A tryptophan on a helix, with two histidines and many charged side chains for company, gave this site its character. The target was a HAD family hydrolase from Bacillaceae, and the binder was a nanobody. Every structure and binding effect here was computed, and none was measured.

The target's sequence was: MIKAIIFDFDGTIVDTETLWFKVFKEVLETEYSFNLQLEEFAKCIGTTDDVLYDYIDRHAGIPVDREGTKAKVHEKFHQLKDILVLREGIKELIYDMSERGLLLGVASSSARDWVEDYLEKFGIRKYFRSIKTKEDVEKVKPDPALYIKALEALKVKPDEAIAIEDSINGSIAALEAGVKCVVVPNDVTEFMTFHEKAYRYKMFSELPLDELL

The nanobody began as: QVQLQESGGGLVQPGGSLRLSCAASGFTFSKTLMYWVRQAPEKGLEWVSTIISNGSKKYYKDSVKGRFTVSRDNAKNTLYLQMNSLKPEDAAQYYCAKLDDSSGLFMSFYDGFSYRGQGTQVTVSS

Predicted structure:
Amino acid sequence: MIKAIIFDFDGTIVDTETLWFKVFKEVLETEYSFNLQLEEFAKCIGTTDDVLYDYIDRHAGIPVDREGTKAKVHEKFHQLKDILVLREGIKELIYDMSERGLLLGVASSSARDWVEDYLEKFGIRKYFRSIKTKEDVEKVKPDPALYIKALEALKVKPDEAIAIEDSINGSIAALEAGVKCVVVPNDVTEFMTFHEKAYRYKMFSELPLDELL
Amino acid sequence: QVQLQESGGGLVQPGGSLRLSCAASGFTFSKTLMYWVRQAPEKGLEWVSTIISNGSKKYYKDSVKGRFTVSRDNAKNTLYLQMNSLKPEDAAQYYCAKLDDSSGLFMSFYDGFSYRGQGTQVTVSS
């Protein structure tokens, strides 16, 4: 019997990856006349910055100022981050899960302040009994530690929980913790081939809750 | 261990000035992007300014451009924020910060500035 739902945050509750892509694309077009393709950007998710910059160096025809580009991308992202909204259907899903009496948690590779600030901004912080973030573990996703810590805090067994994810690294982390993983990709992560044991759905509103729970 | 210690906050009248300092240790300051961020009561962290490692490029939130100047002294491992023409909306706890470069591509940039000090309070009274 499922007693808990553990949500990923970035890319799942809030679509940060799409804004990141748009900002990178604009900066690279403006500074280097380089047209960053979404599929190539998506390949770099879960890797270091160097993988993306190595790709750009090979294709832009001039050396990329990595520190300057990083700073400019970060500047533009922060100028625009207030346009971030909840992914379509996620607030309704969180409310429905709470009304069913399920324990709700967050397991995020992001910093606590980032996660807490947006949960408060969107008025959904109150639904979550446990928030586990990068500060709570030595290794973030795909390491299972975030999910293990969330299970401990919620006092449930792995087979009593479902993870809601958007990414390969997140699905690996959940499955390695013994947690059934539902993946609802965003525009960036939809290009990925997920683990065969992950249950993939196109939209949160399409989740077969009676079958999953 | 990364350590950041902010100082120089205080109470000023609108239009006044303050100079914030941040003493850094536990990492190679001269090769690190540094940030100023702030937090007003019941608000999330707000990015204010960025300065690249050699100090040659500086970036500001639109609402502080022309009023705030970020600088660094790499020989002293110190970051500064000169704040002029202060407004009531500038009142906040101010932090210097660095990102955690060990995370994935964009997670450390957007994660609320994992490494920051205890902050220094800036109060702007009418």
């Amino acid at each position: 019997m499922i007693k808990a739902i553990i949500f990923d945050f970035d890319g799942t509750i809030v679509d940060t990856e799409t804004l990141w892509f748009k900002v990178f694309k604009e900066v690279l077009e403006t500074e280097y006349s380089f047209n960053l393709q979404l599929e190539e950007f998506a390949k770099c998710i879960g890797t270091t910055d160097d993988v993306l910059y190595d790709y750009i160096d090979r294709h832009a025809g001039i050396p990329v100022d990595r520190e300057g580009t990083k700073a400019k991308v970060h500047e533009k992202f922060h100028q625009l981050k207030d346009i971030l909204v909840l992914r379509e259907g996620i607030k309704e899903l969180i409310y429905d899960m709470s009304e069913r009496g399920l324990l709700l948690g967050v397991a995020s590779s992001s910093a606590r302040d980032w996660v807490e600030d947006y949960l408060e901004k969107f008025g959904i912080r109150k639904y979550f009994r446990s928030i586990k973030t990068k500060e709570d573990v030595e290794k973030v996703k795909p390491d299972p530690a975030l999910y293990i810590k969330a299970l401990e805090a919620l006092k449930v067994k792995p087979d009593e929980a479902i993870a809601i994810e958007d990414s390969i690294n997140g699905s690996i982390a959940a499955l390695e913790a013994g947690v059934k993983c539902v993946v609802v990709p965003n525009d960036v992560t939809e290009f990925m081939t997920f683990h065969e044991k992950a249950y993939r759905y196109k939209m949160f509103s399409e989740l077969p809750l009676d079958e999953l729970l | 261990q990364v350590q950041l210690q902010e100082s120089g906050g205080g109470l000023v009248q609108p239009g006044g000035s303050l100079r914030l300092s941040c003493a850094a240790s536990g990492f190679t300051f001269s090769k690190t992007l540094m940030y100023w961020v702030r937090q007003a009561p019941e608000k999330g962290l707000e990015w204010v300014s960025t300065i690249i490692s050699n100090g040659s490029k500086k970036y500001y939130k639109d609402s502080v451009k022309g009023r705030f100047t970020v600088s660094r002294d790499n020989a002293k491992n110190t970051l500064y924020l000169q704040m002029n023409s202060l407004k009531p909306e500038d009142a906040a706890q101010y932090y210097c910060a660095k990102l955690d470069d060990s995370s994935g591509l964009f997670m450390s940039f957007y994660d609320g500035f994992s490494y920051r000090g205890q902050g220094t309070q800036v109060t702007v009274s009418s």

Numbering ran sequentially along each chain, without an antibody scheme. Each mutant was compared with the parent sequence, the best design up to that point.

The first mutant changed serine 53 in CDR2 and methionine 107 in CDR3, both to lysine, and ranked far worse. Position 53 kept its backbone hydrogen bond to target Glu67 but lost the one from serine's hydroxyl. Lys107 left target Ser109 for the loop at Val140 and Lys141. Either substitution could have been responsible.

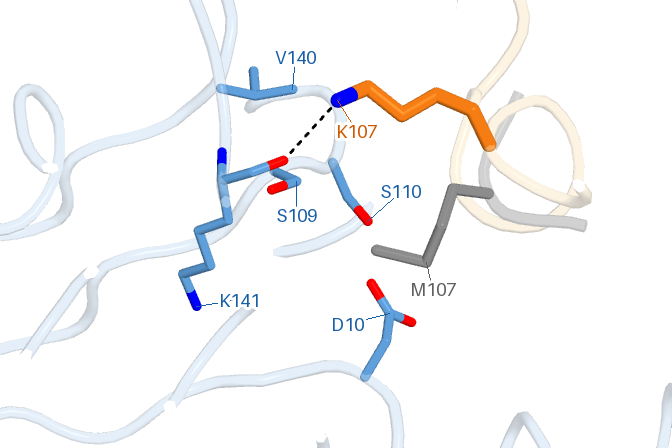
Methionine 107 (gray) to lysine (orange), with target residues including Ser109, Val140 and Lys141 in blue. In every panel, a dashed line is a polar contact in that particular model; the description keeps to bonds found in a majority of the models.

Isoleucine 52 to asparagine in CDR2, with methionine 107 to aspartate, greatly reduced predicted binding. Asn52 still rested against target Glu67, but Asp107 lost target Ser109 and found no lasting partner. Trading hydrophobic side chains for polar ones may have cost more in desolvation than it returned.

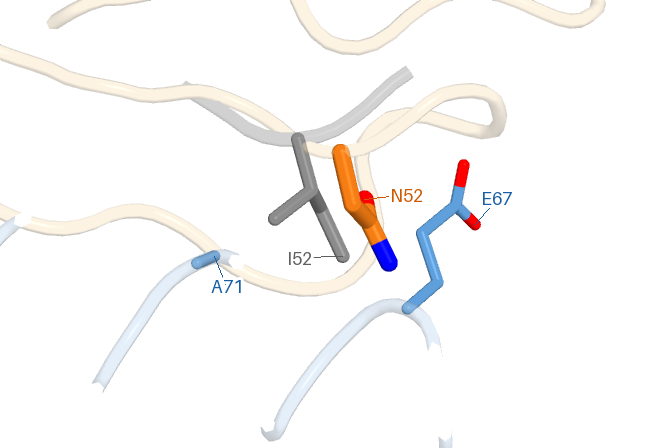
Isoleucine 52 to asparagine, beside target Glu67 and Ala71.

With phenylalanine 106 to leucine and methionine 107 to glycine, both in CDR3, predicted binding was essentially unchanged, and the parent sequence stayed. Leu106 kept target Phe41 and Ile45 and added Glu17 and Trp20, while Gly107 made no stable contact. Methionine seemed dispensable, unless gains elsewhere masked its loss.

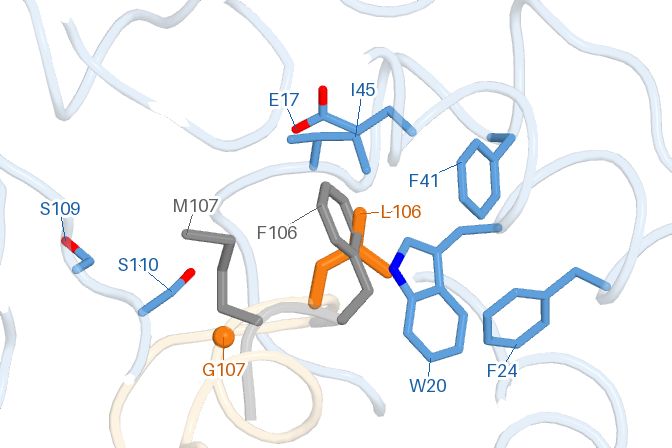
Phenylalanine 106 to leucine and methionine 107 to glycine, near target Trp20, Phe41, Ile45 and Ser109.

Leucine 33 to tyrosine in CDR1, with serine 103 to glycine in CDR3, came out far behind. Leu33 had leaned on the target helix at Glu67 and Lys70, while Ser103 only grazed target Thr47. The mutant could not be placed reliably, so crowding by tyrosine remained a guess.

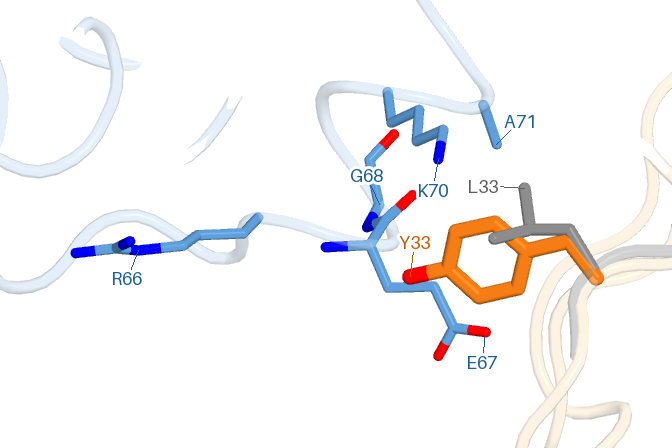
Leucine 33 to tyrosine, overlaid on the parent's pose near target Glu67, Lys70 and Ala71.

Next came lysine 57 to phenylalanine in CDR2, with leucine 105 to phenylalanine and glycine 112 to leucine in CDR3, and this mutant ranked far worse. Phe105 kept leucine's contacts and added target Phe24 and Thr48, and Leu112 reached target His78. Position 57, however, lost its salt bridge to target Asp65, which perhaps outweighed the extra packing.

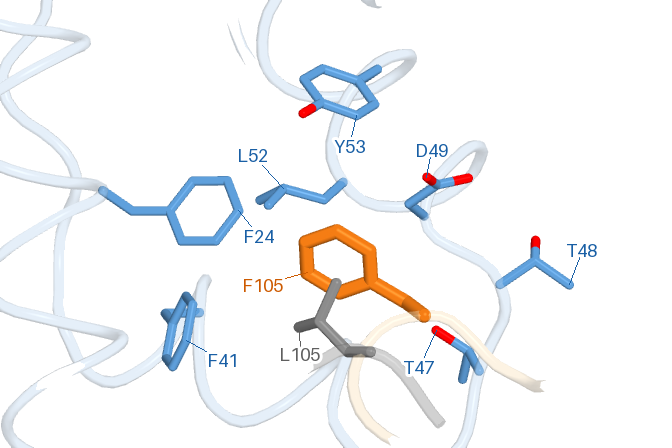
Leucine 105 to phenylalanine, among target Phe24, Thr48, Asp49 and Leu52.

Leucine 33 to isoleucine, with glycine 104 to asparagine and aspartate 111 to glycine in CDR3, improved predicted binding. Ile33 kept target Glu67 but released Lys70, Asn104 settled against target Gly46, and Gly111 gave up a salt bridge to target Lys134. That bridge was apparently expendable, and glycine may have eased the loop's fit. All three substitutions entered the parent sequence.

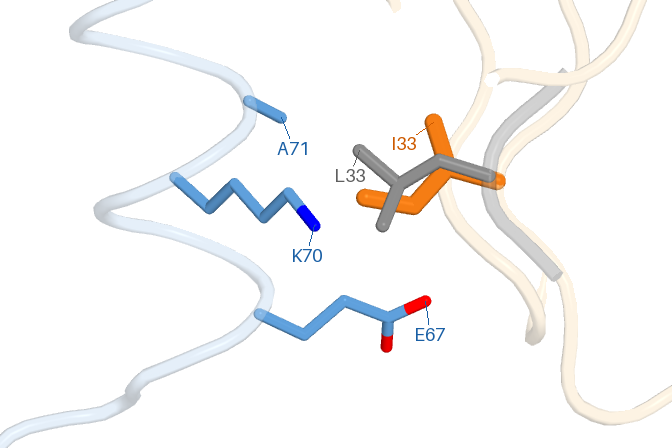
Leucine 33 to isoleucine, beside target Glu67, Lys70 and Ala71.

Isoleucine 52 to lysine, with aspartate 100 to glutamate and glycine 111 to isoleucine in CDR3, fell far behind that new parent. Lys52 gained a salt bridge to target Asp65, Glu100 preserved one to target Lys134, and Ile111 found little to touch. Meanwhile, framework residues Trp47 and Tyr60 lost hold of target Gln79, suggesting a disturbed fit.

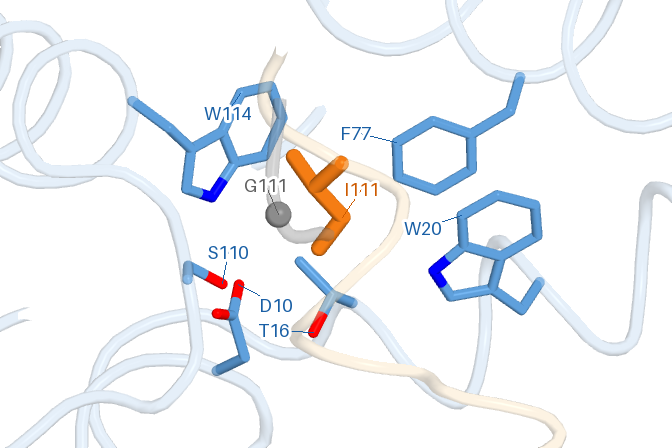
Glycine 111 to isoleucine, with the parent overlaid on the new pose, near target Trp20, Ser110 and Trp114.

Predicted binding was reduced by glycine 111 to arginine with glycine 112 to histidine. Where the glycines had hardly touched anything, Arg111 lay against target Lys134 and Val140, and His112 against target Trp114. Placing arginine beside lysine may have been costly, as may losing the backbone hydrogen bond from binder Tyr60 to target Gln79.

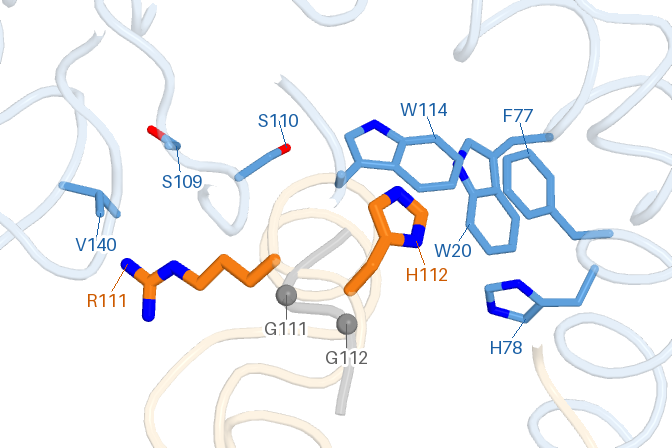
Glycine 111 to arginine and glycine 112 to histidine, near target Trp114 and Val140.

A mutant combining isoleucine 52 to histidine, serine 103 to tyrosine and leucine 105 to histidine ranked far worse. In the parent, Ile52 had met target Glu67, Ser103 target Thr48, and Leu105 a target patch including Cys44 and Leu52. No trustworthy arrangement emerged with the three rings, leaving the cause unresolved.

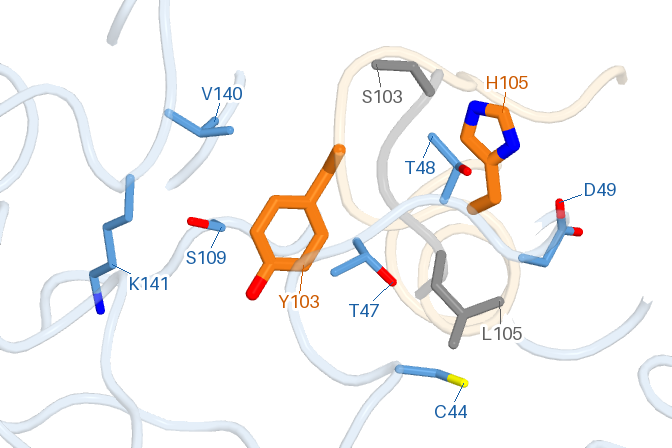
Leucine 105 to histidine and serine 103 to tyrosine, with target Cys44, Thr47, Thr48 and Asp49.

Methionine 107 to glycine returned alongside phenylalanine 109 to histidine in CDR3, and the pair came out ahead. Phe109 had nestled among target Trp20, Phe24, Lys70 and His74, whereas His109 merely brushed target Lys134 and Val140. But the binder shifted: Gly107's backbone hydrogen-bonded to target Ser110, Tyr110 and Leu105's backbone to target Asp49, and Phe113's backbone to target Asp113. These bonds plausibly repaid the lost packing. Both substitutions were carried forward.

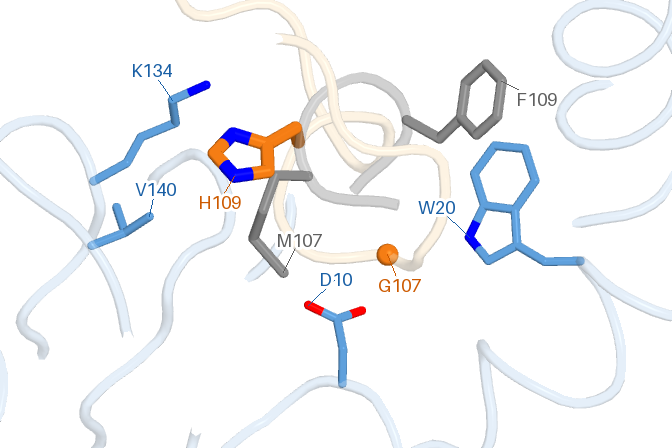
Phenylalanine 109 to histidine and methionine 107 to glycine, with the parent overlaid on the new pose, near target Trp20, Lys134 and Val140.

Leucine 99 to isoleucine and aspartate 100 to lysine, early in CDR3, sharply reduced predicted binding. Ile99 drew closer to target His74, but position 100 lost its salt bridge to target Lys134. The charge reversal was the likelier cause, since it exchanged attraction for repulsion.

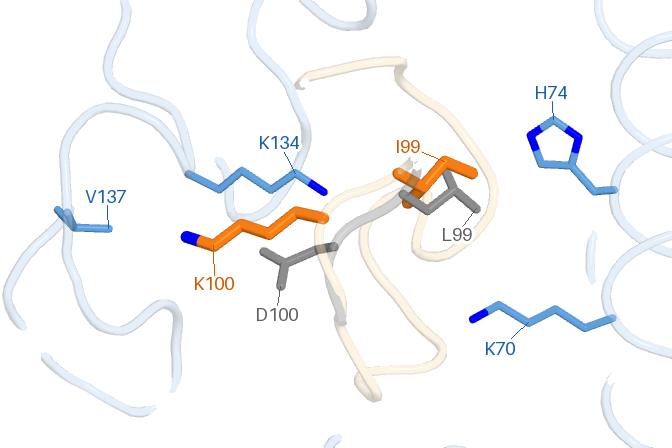
Aspartate 100 to lysine and leucine 99 to isoleucine, near target His74, Lys134 and Val137.

The mutant with serine 103 to tyrosine and serine 114 to lysine, both in CDR3, ranked far worse. The serines had hydrogen-bonded to target Lys70 and Glu135, respectively. Those bonds vanished, as did the binder's bonds to target Asp49. Lys114 formed no salt bridge with that glutamate, perhaps because the geometry suited a shorter side chain.

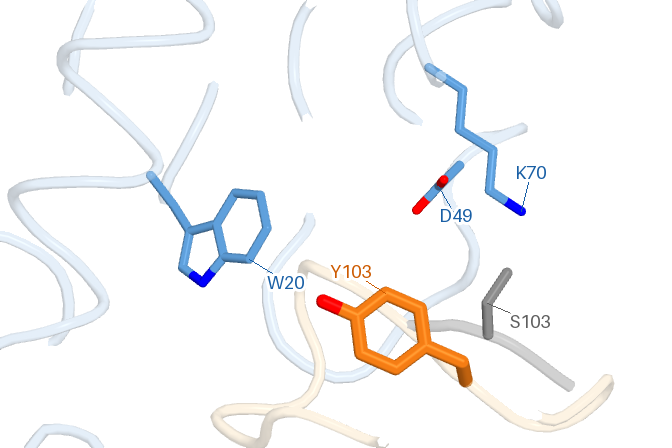
Serine 103 to tyrosine, near target Trp20, Asp49 and Lys70.

Tyrosine 59 to lysine in CDR2 and tyrosine 110 to glutamate in CDR3 left the design far behind in the prediction. Tyr59 had covered target Ala71, Lys72 and Glu75, while Tyr110 had lain against target Trp20 and Lys70 and bonded to Asp49. The mutant had no dependable placement; flexible, charged chains probably could not replace those broad rings.

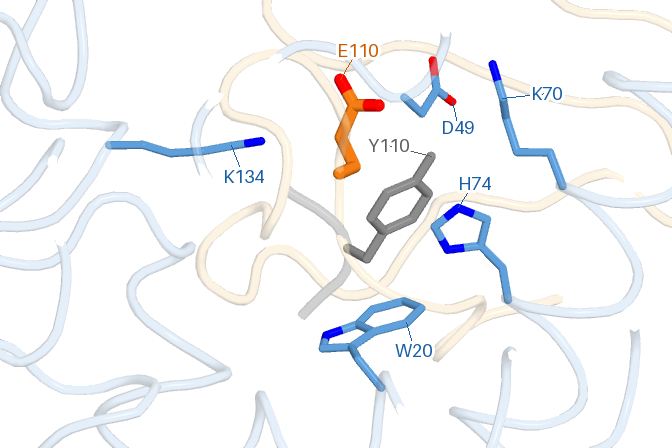
Tyrosine 110 to glutamate, with target Trp20, Asp49 and Lys70.

Isoleucine 52 to serine with leucine 105 to glycine also ranked far worse. The substitutions stripped away hydrophobic surface that had met target Glu67 at one position and target Phe24, Asp49 and Leu52 at the other. That loss may explain why the binder's position became uncertain.

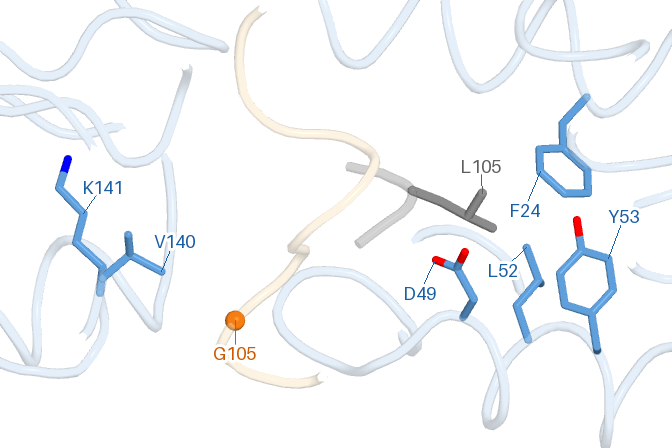
Leucine 105 to glycine, overlaid on the parent's pose near target Phe24, Asp49 and Leu52.

With serine 103 to lysine and leucine 105 to glutamine, predicted binding was improved. Position 103 left target Lys70 and hydrogen-bonded to the backbone of target Lys134 and Val137, a natural job for lysine's long reach and ammonium tip. Gln105 left leucine's patch and bonded to target Asn169. Binder Phe106 now occupied that patch and paired its backbone with target Gly46 and Thr47, suggesting a better-seated loop. Both substitutions joined the parent sequence.

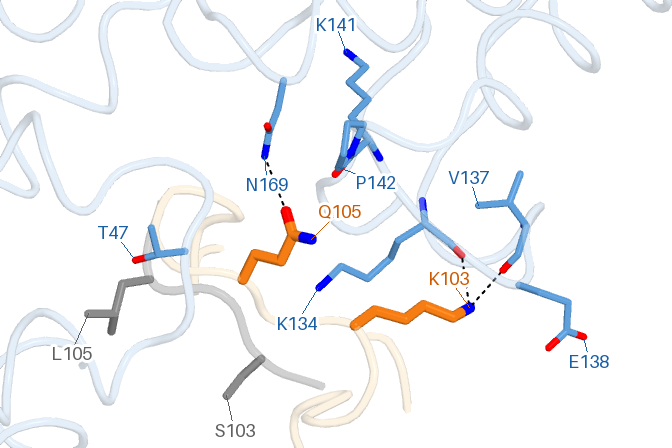
Leucine 105 to glutamine and serine 103 to lysine, with the parent overlaid on the new pose, near target Lys134, Val137 and Asn169.

Glycine 111 to tyrosine with glycine 112 to phenylalanine came out far behind. Tyr111 exchanged a backbone hydrogen bond to target His78 for contacts with target Trp20, Phe77 and Trp114, and Phe112 met target Ala111 and Lys134. Yet binder Tyr35 lost target His74, and framework Leu45 lost target Asp113 and Asp117. The rings may have levered the nanobody's body away.

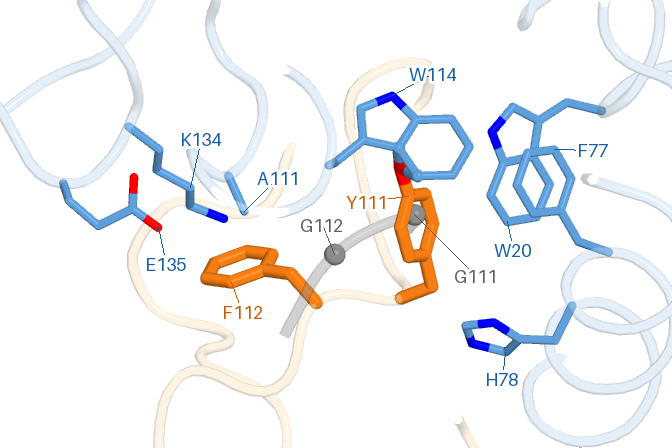
Glycine 111 to tyrosine and glycine 112 to phenylalanine, among target Trp20, Phe77, Trp114 and Lys134.

The best design was therefore the parent sequence carrying Ile33, Lys103, Asn104, Gln105, Gly107, His109 and Gly111. It ranked far better than the start, and its interface was predicted with confidence.

Its sequence was: QVQLQESGGGLVQPGGSLRLSCAASGFTFSKTIMYWVRQAPEKGLEWVSTIISNGSKKYYKDSVKGRFTVSRDNAKNTLYLQMNSLKPEDAAQYYCAKLDDSKNQFGSHYGGFSYRGQGTQVTVSS

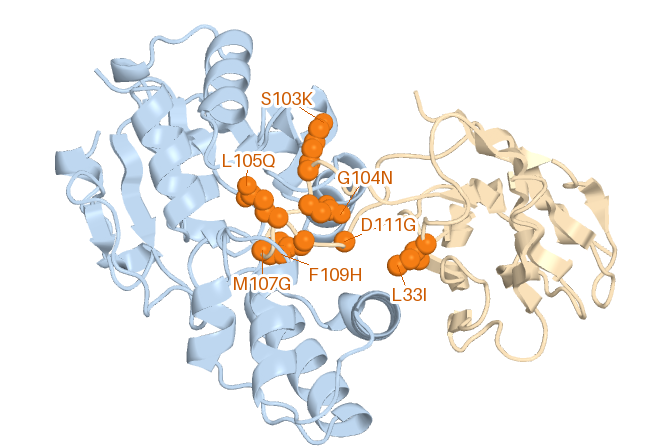
The whole final complex, with the target pale blue, the binder pale orange and side chains changed from the start as orange spheres.

So what did this target want? Along its surface from Asp65 to Gln79, the predictions favored aliphatic side chains at binder positions 33 and 52, a hydroxyl at 53, a positive charge at 57, and aromatic rings at 35, 47, 59 and 113. Framework Leu45 and Arg116 held the helix around target Asp113.

In CDR3, they favored Phe106 on the hydrophobic patch around target Phe41, and Tyr110 against target Trp20 and Asp49. Around those rings, binder Lys103, Asn104, Gln105 and Ser114 supplied hydrogen bonds, Asp101 paired with target Lys70, and glycines at 107, 111 and 112 probably gave the loop room.

The predictions went against mutants with bulk at 111 and 112, charge at 107, lysine at 100, or replacements for Ile52 and the tyrosines at 59 and 110. Because substitutions always came in groups, each of these preferences remained an inference. Again and again, though, added packing failed to pay when established hydrogen bonds or salt bridges were lost.